# Substitutions in a nanobody against a PaaI family thioesterase

The target is a PaaI family thioesterase from Betaproteobacteria.

Target sequence: MINTPEAFEHLLDQSPYARTIGMKIQLTDGQLEFYLPFAPHNIGNDQMPALHGGLIGGFMEMAAIMHMVCIQDDAKTPKTVDFSIDYLRPGFARDLYAACSVTKHGKQVANVQVTAWQESPDKPVAIARAHLLLD

Starting nanobody, numbered sequentially rather than by an antibody scheme: QVQLQESGGGLVQAGGSLRLSCAASGTIDRVIFYGWYRQAPGKEREFVAAIFKDGSTLYADSVKGRFTISRDNAKNTVYLQMNSLKPEDTAVYYCAVLKVVGEDYRIYMYWGQGTQVTVSS

Folding the sequences together gives this model.
């Protein structure tokens, strides 16, 4: 299957944090999905058997940013103005996925909802809302 | 809604050069990248080069230093300059565009019909 993995790795290279946590991007039926593959060395040697809330939050914030990098016309990287997260279920030491829904796309600001899950998006580990400055 | 038409393929001796063109028409907005892919007989289609909306470029290792992707935004045309061609470069070359479609921000890849490049030894 041709999923253009080289192109997504190129986009991720624009963010040192995305590379540090080992974030990946894939397309499923025209939807961007972000994921953290489970691998002990990708998170460093001090990561827990369960995913730390800070990692989940950082991943979800980066997913919102990268989603807007992919879909906006401008090449500028959005900046986070506000980020709130509801942790709903424990995150275990397994692959973590996220997808974004743009709830508002204005000229200067975007509101993005992020859903993170491990087994099913219907049973999220967390839901977050990002308010991004586009210019 | 996007149509891509490749041109510039042909037969060339090893060491020679070709310039491929890809004219894009229809709705050409919200592009993530333009790319070139190729498929040799009996092989899977493989990535060759891409140019992103910010102008940055990406090349497969097998073509770095020999191929150059560029675009002319005024003409909605993407080019692949292929230098120092080798018989291993023989393939059908496809232009592709990855773009955002619709108000639900779906993302689709569109393909041209391909142009043959044959490099004789």
């Amino acid at each position: 299957m041709i999923n253009t993995p080289e192109a997504f790795e190129h986009l991720l290279d624009q963010s040192p944090y995305a590379r540090t946590i080992g974030m990946k991007i894939q397309l499923t039926d025209g939807q961007l999905e972000f994921y953290l593959p489970f691998a002990p060395h990708n998170i460093g040697n001090d990561q827990m058997p369960a995913l730390h809330g800070g990692l989940i939050g950082g991943f979800m914030e980066m997913a919102a940013i990268m989603h807007m990098v992919c879909i906006q016309d401008d090449a500028k990287t959005p900046k986070t103005v506000d980020f709130s997260i509801d942790y709903l279920r424990p995150g275990f030491a397994r692959d973590l996925y996220a997808a974004c829904s743009v709830t508002k796309h204005g000229k200067q600001v975007a509101n993005v909802q992020v859903t993170a899950w491990q087994e099913s998006p219907d049973k999220p580990v967390a839901i977050a809302r990002a308010h991004l400055l586009l210019d | 809604q996007v149509q891509l038409q490749e041109s510039g393929g042909g037969l060339v001796q090893a060491g020679g050069s070709l310039r491929l063109s890809c004219a894009a028409s229809g709705t050409i907005d919200r592009v993530i990248f333009y790319g070139w892919y190729r498929q040799a007989p009996g092989k899977e289609r493989e990535f060759v080069a891409a140019i992103f909306k910010d102008g940055s470029t990406l090349y497969a290792d097998s073509v770095k230093g020999r191929f150059t992707i560029s675009r002319d935004n005024a003409k909605n045309t993407v080019y692949l300059q292929m230098n120092s061609l080798k018989p291993e470069d023989t393939a059908v070359y496809y232009c592709a565009v990855l773009k955002v479609v619709g108000e639900d921000y779906r993302i689709y890849m569109y393909w041209g019909q391909g142009t043959q490049v044959t490099v004789s030894s």

All structures and outcomes described here are computed predictions, and none has been tested experimentally.

## I32L + F52V

With I32L in CDR1 and F52V in CDR2, predicted affinity is much lower. In the starting design, binder Ile32 rests against target Cys70, and binder Phe52 covers Ala7, His10 and Leu11 on a target helix. The variant has no reliable pose. Valine probably covers too little of that helix, but the two substitutions cannot be separated.

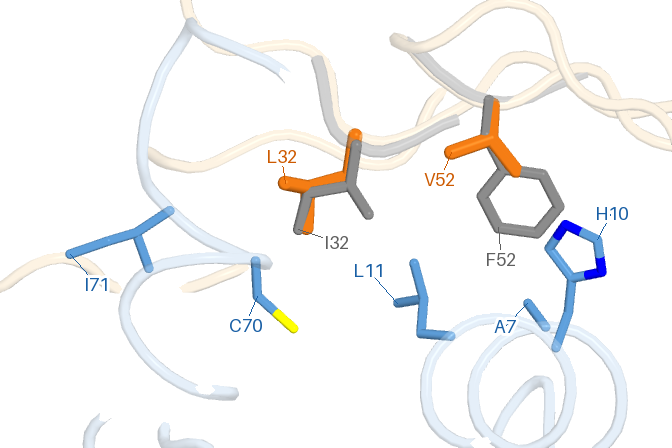
I32L + F52V overlaid on the earlier pose near target Ala7, His10, Leu11 and Cys70, with old side chains gray, new ones orange and target residues blue. Each close-up shows one of several predicted models, with close polar atoms joined by dashes; the text follows the consensus of the predictions, so the two can differ.

## I32P

I32P alone is strongly disfavored by the calculation. The binder can no longer be placed with confidence. Proline removes a backbone NH and restricts the chain, so it may distort CDR1 as well as disturb the contact with target Cys70.

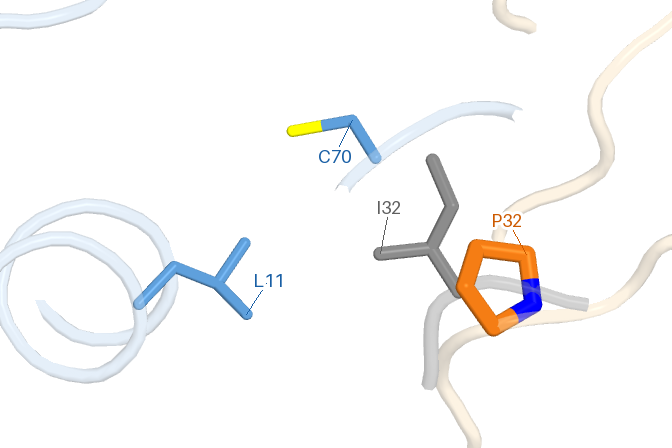
I32P overlaid on the earlier pose, beside target Leu11 and Cys70.

## K53R + I107L

Predicted binding is reduced by K53R in CDR2 plus I107L in CDR3. Binder Lys53 hydrogen-bonds to the backbone of target Val69, Cys70 and Gln72, at a helix end where exposed carbonyls would suit an ammonium group. Binder Ile107 touches target Leu27 and Leu32 and pairs backbone to backbone with target Gly30. The variant's pose is uncertain, and either change of shape could be responsible.

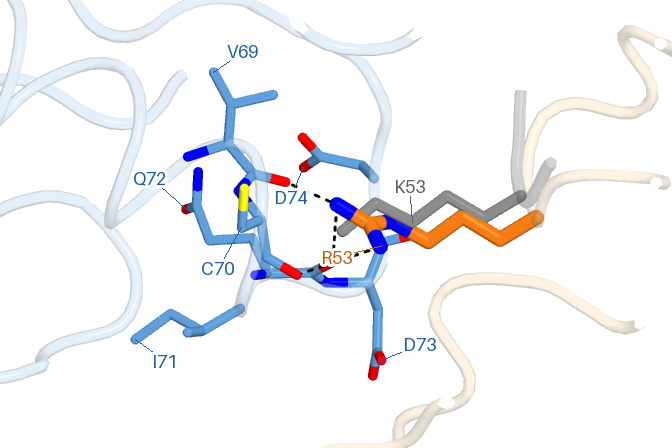
K53R beside target residues Val69 through Asp74.

## I32N + F33Y

The predicted effect of I32N + F33Y, both in CDR1, is strongly negative. The original side chains meet the target at Cys70 and at Thr4 and Ala7, respectively, whereas the variant lacks a dependable pose. Both substitutions add polar groups, which may be costly to bury there.

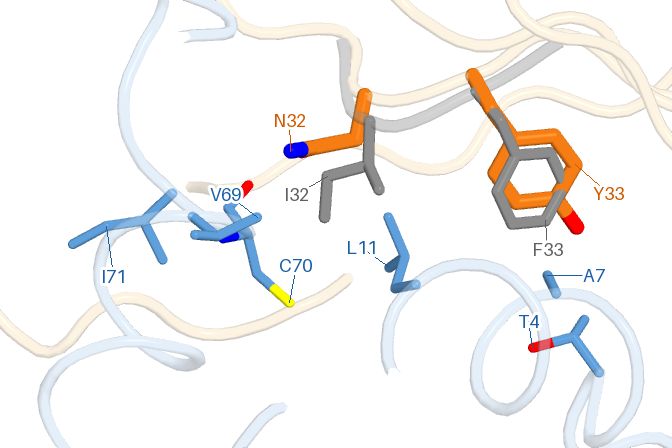
I32N + F33Y overlaid on the earlier pose, near target Thr4, Ala7 and Cys70.

## F52W + Y108S

Predicted affinity is higher with F52W + Y108S, and this variant replaces the starting design as the current lead. Binder Trp52 retains contact with target His10 and Leu11, reaches Phe8 and Cys70, and hydrogen-bonds to the Ala7 backbone. In CDR3, Tyr108 only grazes target Gly30, and its replacement makes no lasting contact. The larger indole, bridging two helices and offering an NH, is the likelier contributor, though it is not tested alone. Nearby, the hydrogen bond to target His10 passes from binder Ser56 to Asp54.

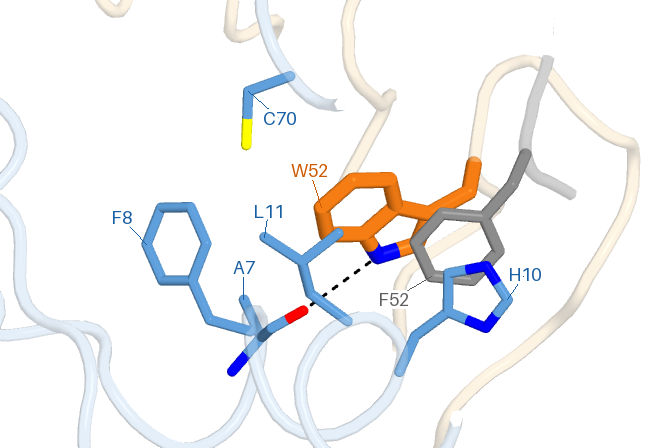
F52W among target Ala7, Phe8, His10, Leu11 and Cys70.

## K53S + Y105F

Combining K53S with Y105F in CDR3 greatly reduces predicted binding. No trustworthy pose emerges. Serine is probably too short for the hydrogen bonds that binder Lys53 makes to the target backbone. Binder Tyr105, which lies against target Ile71 and His105, also loses its hydroxyl, so the cause is unresolved.

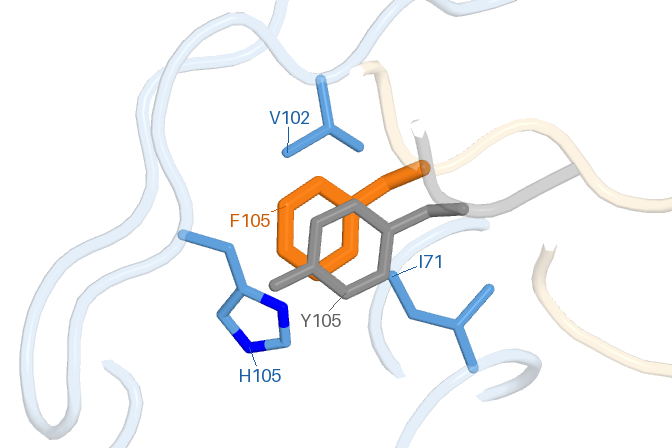
Y105F near target Ile71, Val102 and His105.

## W52Y + L98F

The calculation strongly disfavors W52Y + L98F. In the current lead, Leu98 of CDR3 sits against target Phe8 and Leu27, and binder Trp52 also touches Phe8. The variant's placement is unreliable. Tyrosine may not reproduce the indole's breadth and hydrogen-bond geometry, while phenylalanine may crowd the space that leucine fills.

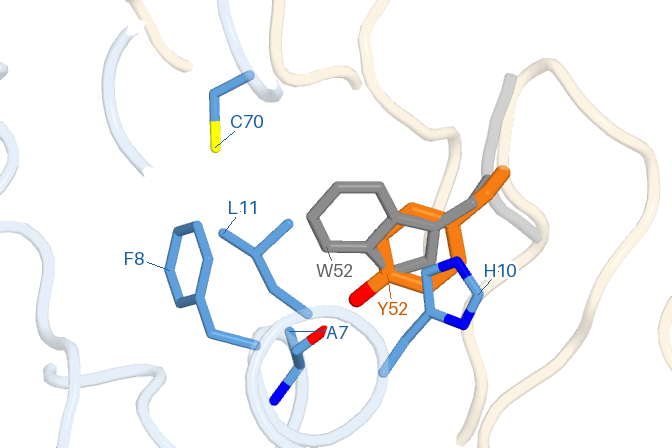
W52Y overlaid on the earlier pose, with target Ala7, Phe8, His10, Leu11 and Cys70.

## Y105N + R106T

Predicted binding is essentially unchanged by Y105N + R106T, and the pair is not kept. Binder Asn105 still touches target Ile71 but not His105, and binder Ile107 loses its contact with Ile71. Where binder Arg106 only brushes target Gln31, threonine hydrogen-bonds to it and rests on target Gly30. These gains and losses may cancel.

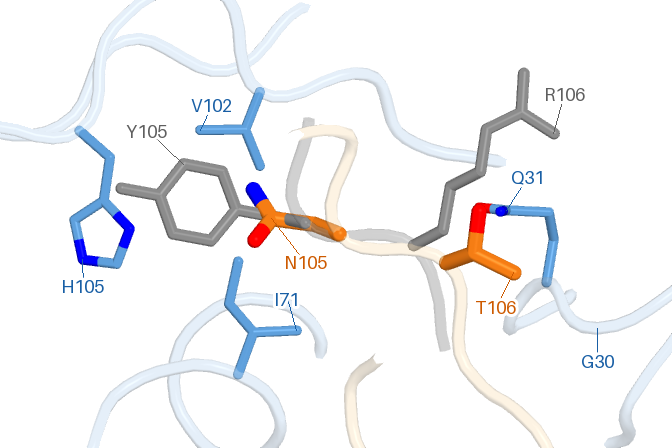
Y105N + R106T with target Gly30, Gln31, Ile71 and His105.

## K53G + L58W

Predicted affinity is far lower for K53G + L58W, both in CDR2. The variant has no well-defined pose. Glycine removes the side chain that reaches the target backbone around Cys70, and tryptophan may be too bulky where binder Leu58 meets target Ala7, Glu9 and His10. Either could explain the loss.

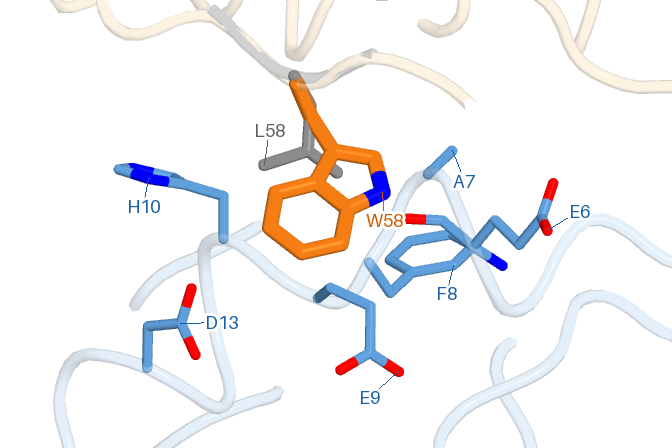
L58W overlaid on the earlier pose, near target Glu6, Ala7, Glu9 and His10.

## D54S

D54S in CDR2 has a roughly neutral predicted effect and is not carried forward. Binder Asp54 hydrogen-bonds to target His10, whereas serine bonds to target Asp73 in a shifted pose. CDR3 gains hydrogen bonds to target Val102 and His67, but binder Trp52 loses its bond to Ala7 and its contact with Phe8. One set of interactions appears to be traded for a comparable one.

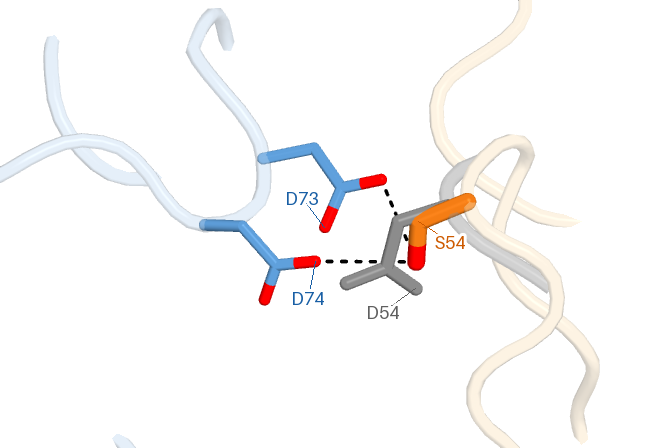
D54S near target Asp73 and Asp74, with the old binder overlaid on the new pose.

## Y105N

On its own, Y105N sharply reduces predicted binding. The ring that lies against target Ile71 and His105 is gone, and the pose becomes uncertain. Because the same substitution is tolerated alongside R106T, binder Thr106 appears to compensate, perhaps through its hydrogen bond to target Gln31.

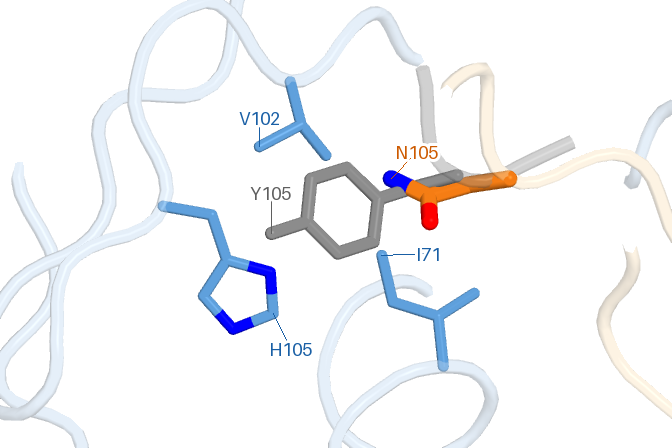
Y105N beside target Ile71, Val102 and His105.

## Y105E

Y105E improves predicted binding and becomes part of the current lead. Like tyrosine, glutamate touches target Ile71 and His105, and it adds a hydrogen bond to that strand histidine. Binder Arg30 also gains a hydrogen bond to the target Ile71 backbone. Glutamate is longer than asparagine, which may let it preserve the packing while bringing an acceptor to the imidazole.

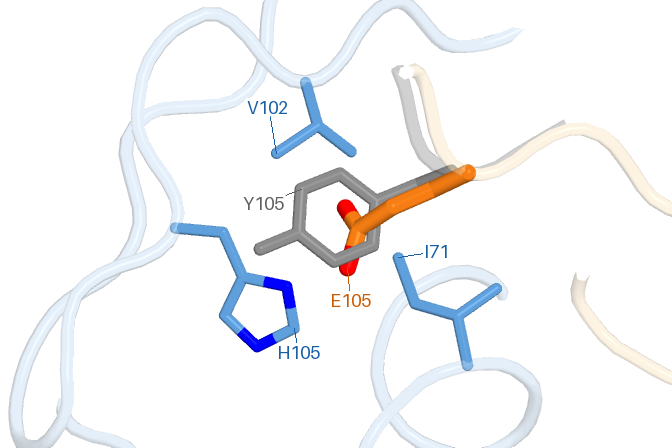
Y105E beside target Ile71, Val102 and His105.

## G102S

The predicted effect of G102S in CDR3 is negative. Neither residue makes a persistent target contact, but binder Glu105 loses its packing against target Ile71 and His105. Glycine may permit a loop conformation that holds the glutamate in place.

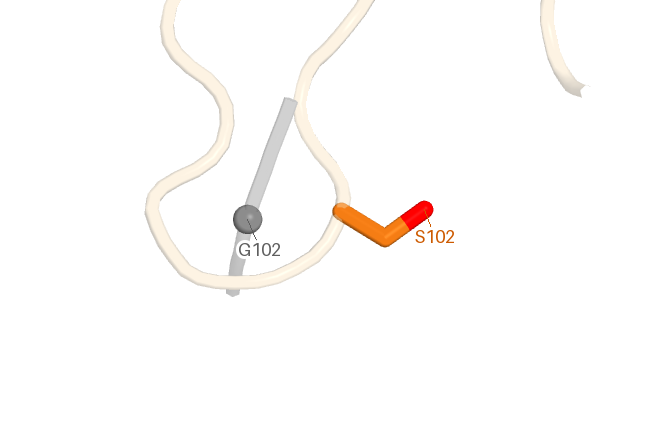
G102S, with no target residue close enough to be drawn.

## W52H

Predicted affinity is much lower with W52H. The binder has no reliable placement. Histidine can still donate a hydrogen bond, but its small, polar ring probably cannot span target Phe8, His10, Leu11 and Cys70 as tryptophan does.

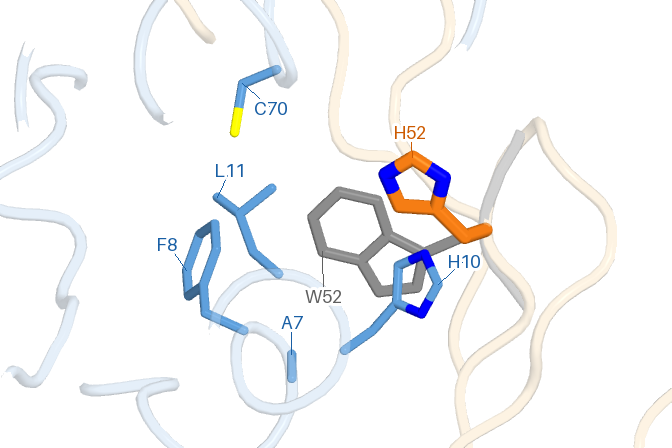
W52H overlaid on the earlier pose, with target Ala7, Phe8, His10, Leu11 and Cys70.

## L58V + E103P

L58V + E103P is favored by the calculation, and both substitutions enter the current lead. Binder Leu58 touches target Glu9 and His10, while valine touches only His10. Position 103 in CDR3 has no stable target contact before or after, and framework Tyr37 gains a hydrogen bond to target Thr4. The direct contacts do not explain the gain. Proline may stiffen the loop or valine may fit the helix better, but neither is isolated.

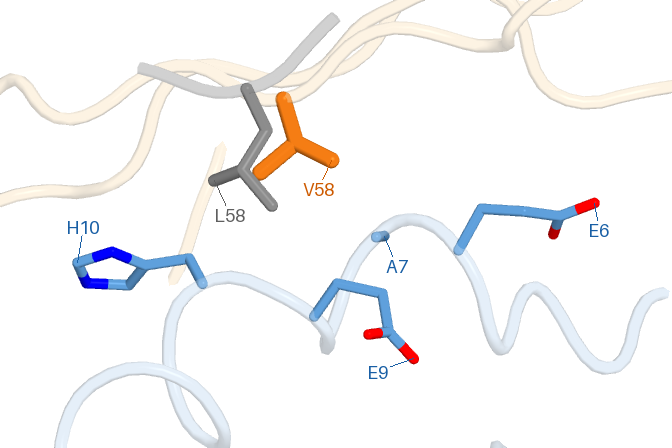
L58V beside target Glu6, Ala7, Glu9 and His10.

## W52K

W52K lowers predicted affinity. Lysine only skims target His10, giving up the indole's broad packing. The pose shifts, and binder Arg30 and Lys53 lose hydrogen bonds to the target backbone. New CDR3 hydrogen bonds to target Val102 and His67 may explain why the penalty is milder than with histidine.

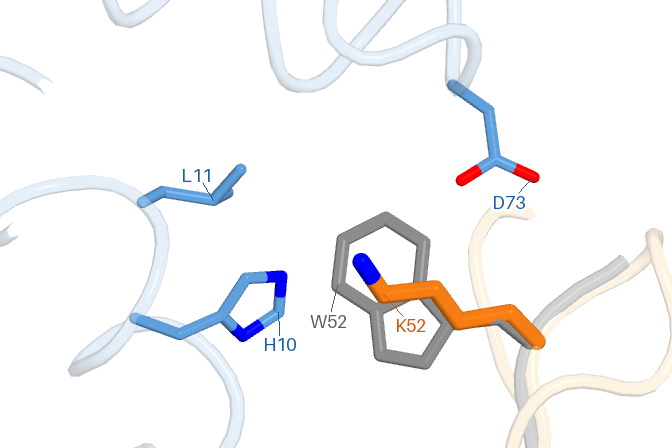
W52K near target His10, Leu11 and Asp73, with the old binder overlaid on the new pose.

## L98P

L98P has a strongly negative predicted effect. No dependable pose remains. Proline probably sacrifices the hydrophobic contact of binder Leu98 with target Phe8 and Leu27, and it may also disturb the backbone at the base of CDR3.

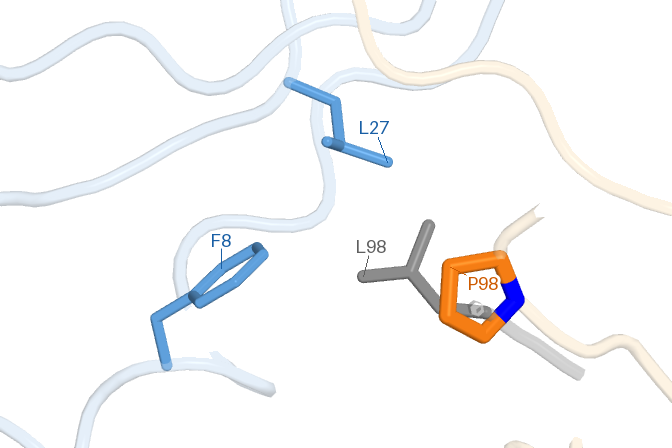
L98P overlaid on the earlier pose, beside target Phe8 and Leu27.

## F52W + L58V + E103P + Y105E + Y108S

The best design overall carries these five substitutions. Its predicted affinity is much higher than that of the starting nanobody, and its interface is modelled with confidence.

Final sequence: QVQLQESGGGLVQAGGSLRLSCAASGTIDRVIFYGWYRQAPGKEREFVAAIWKDGSTVYADSVKGRFTISRDNAKNTVYLQMNSLKPEDTAVYYCAVLKVVGPDERISMYWGQGTQVTVSS

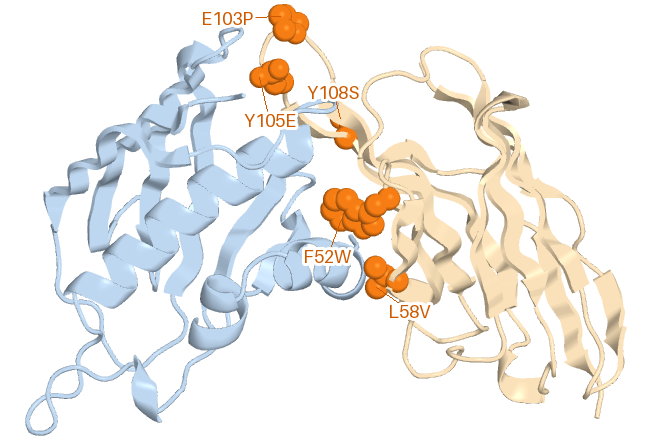
The final complex, with the target pale blue, the binder pale orange and the side chains that differ from the start as orange spheres.

## What the predictions favor for this target

The predictions favor a large, hydrophobic aromatic residue at binder position 52. The best designs have tryptophan, which bridges the target's Ala7–Leu11 helical face and Cys70 and hydrogen-bonds to the Ala7 backbone. Nonpolar binder residues extend this core: Ile32 on target Cys70, Phe33 on Ala7 and Phe8, Leu98 on Phe8 and Leu27, and Val100 and Ile107 on Ile71. Framework Tyr37, Phe47 and Trp111 cover residues near the target's N terminus.

Among polar binder residues, the predictions favor glutamate at 105, facing target His105, and retaining Lys53 against the target backbone at Cys70 and Gln72, although that lysine is only ever replaced alongside another residue. Binder position 54 accepts aspartate or serine. Glycine is preferred to serine at 102, and Val58 and Pro103 are favored as a pair.

The calculation disfavors proline at binder positions 32 and 98, histidine or lysine at 52, and asparagine at 105 unless Thr106 accompanies it.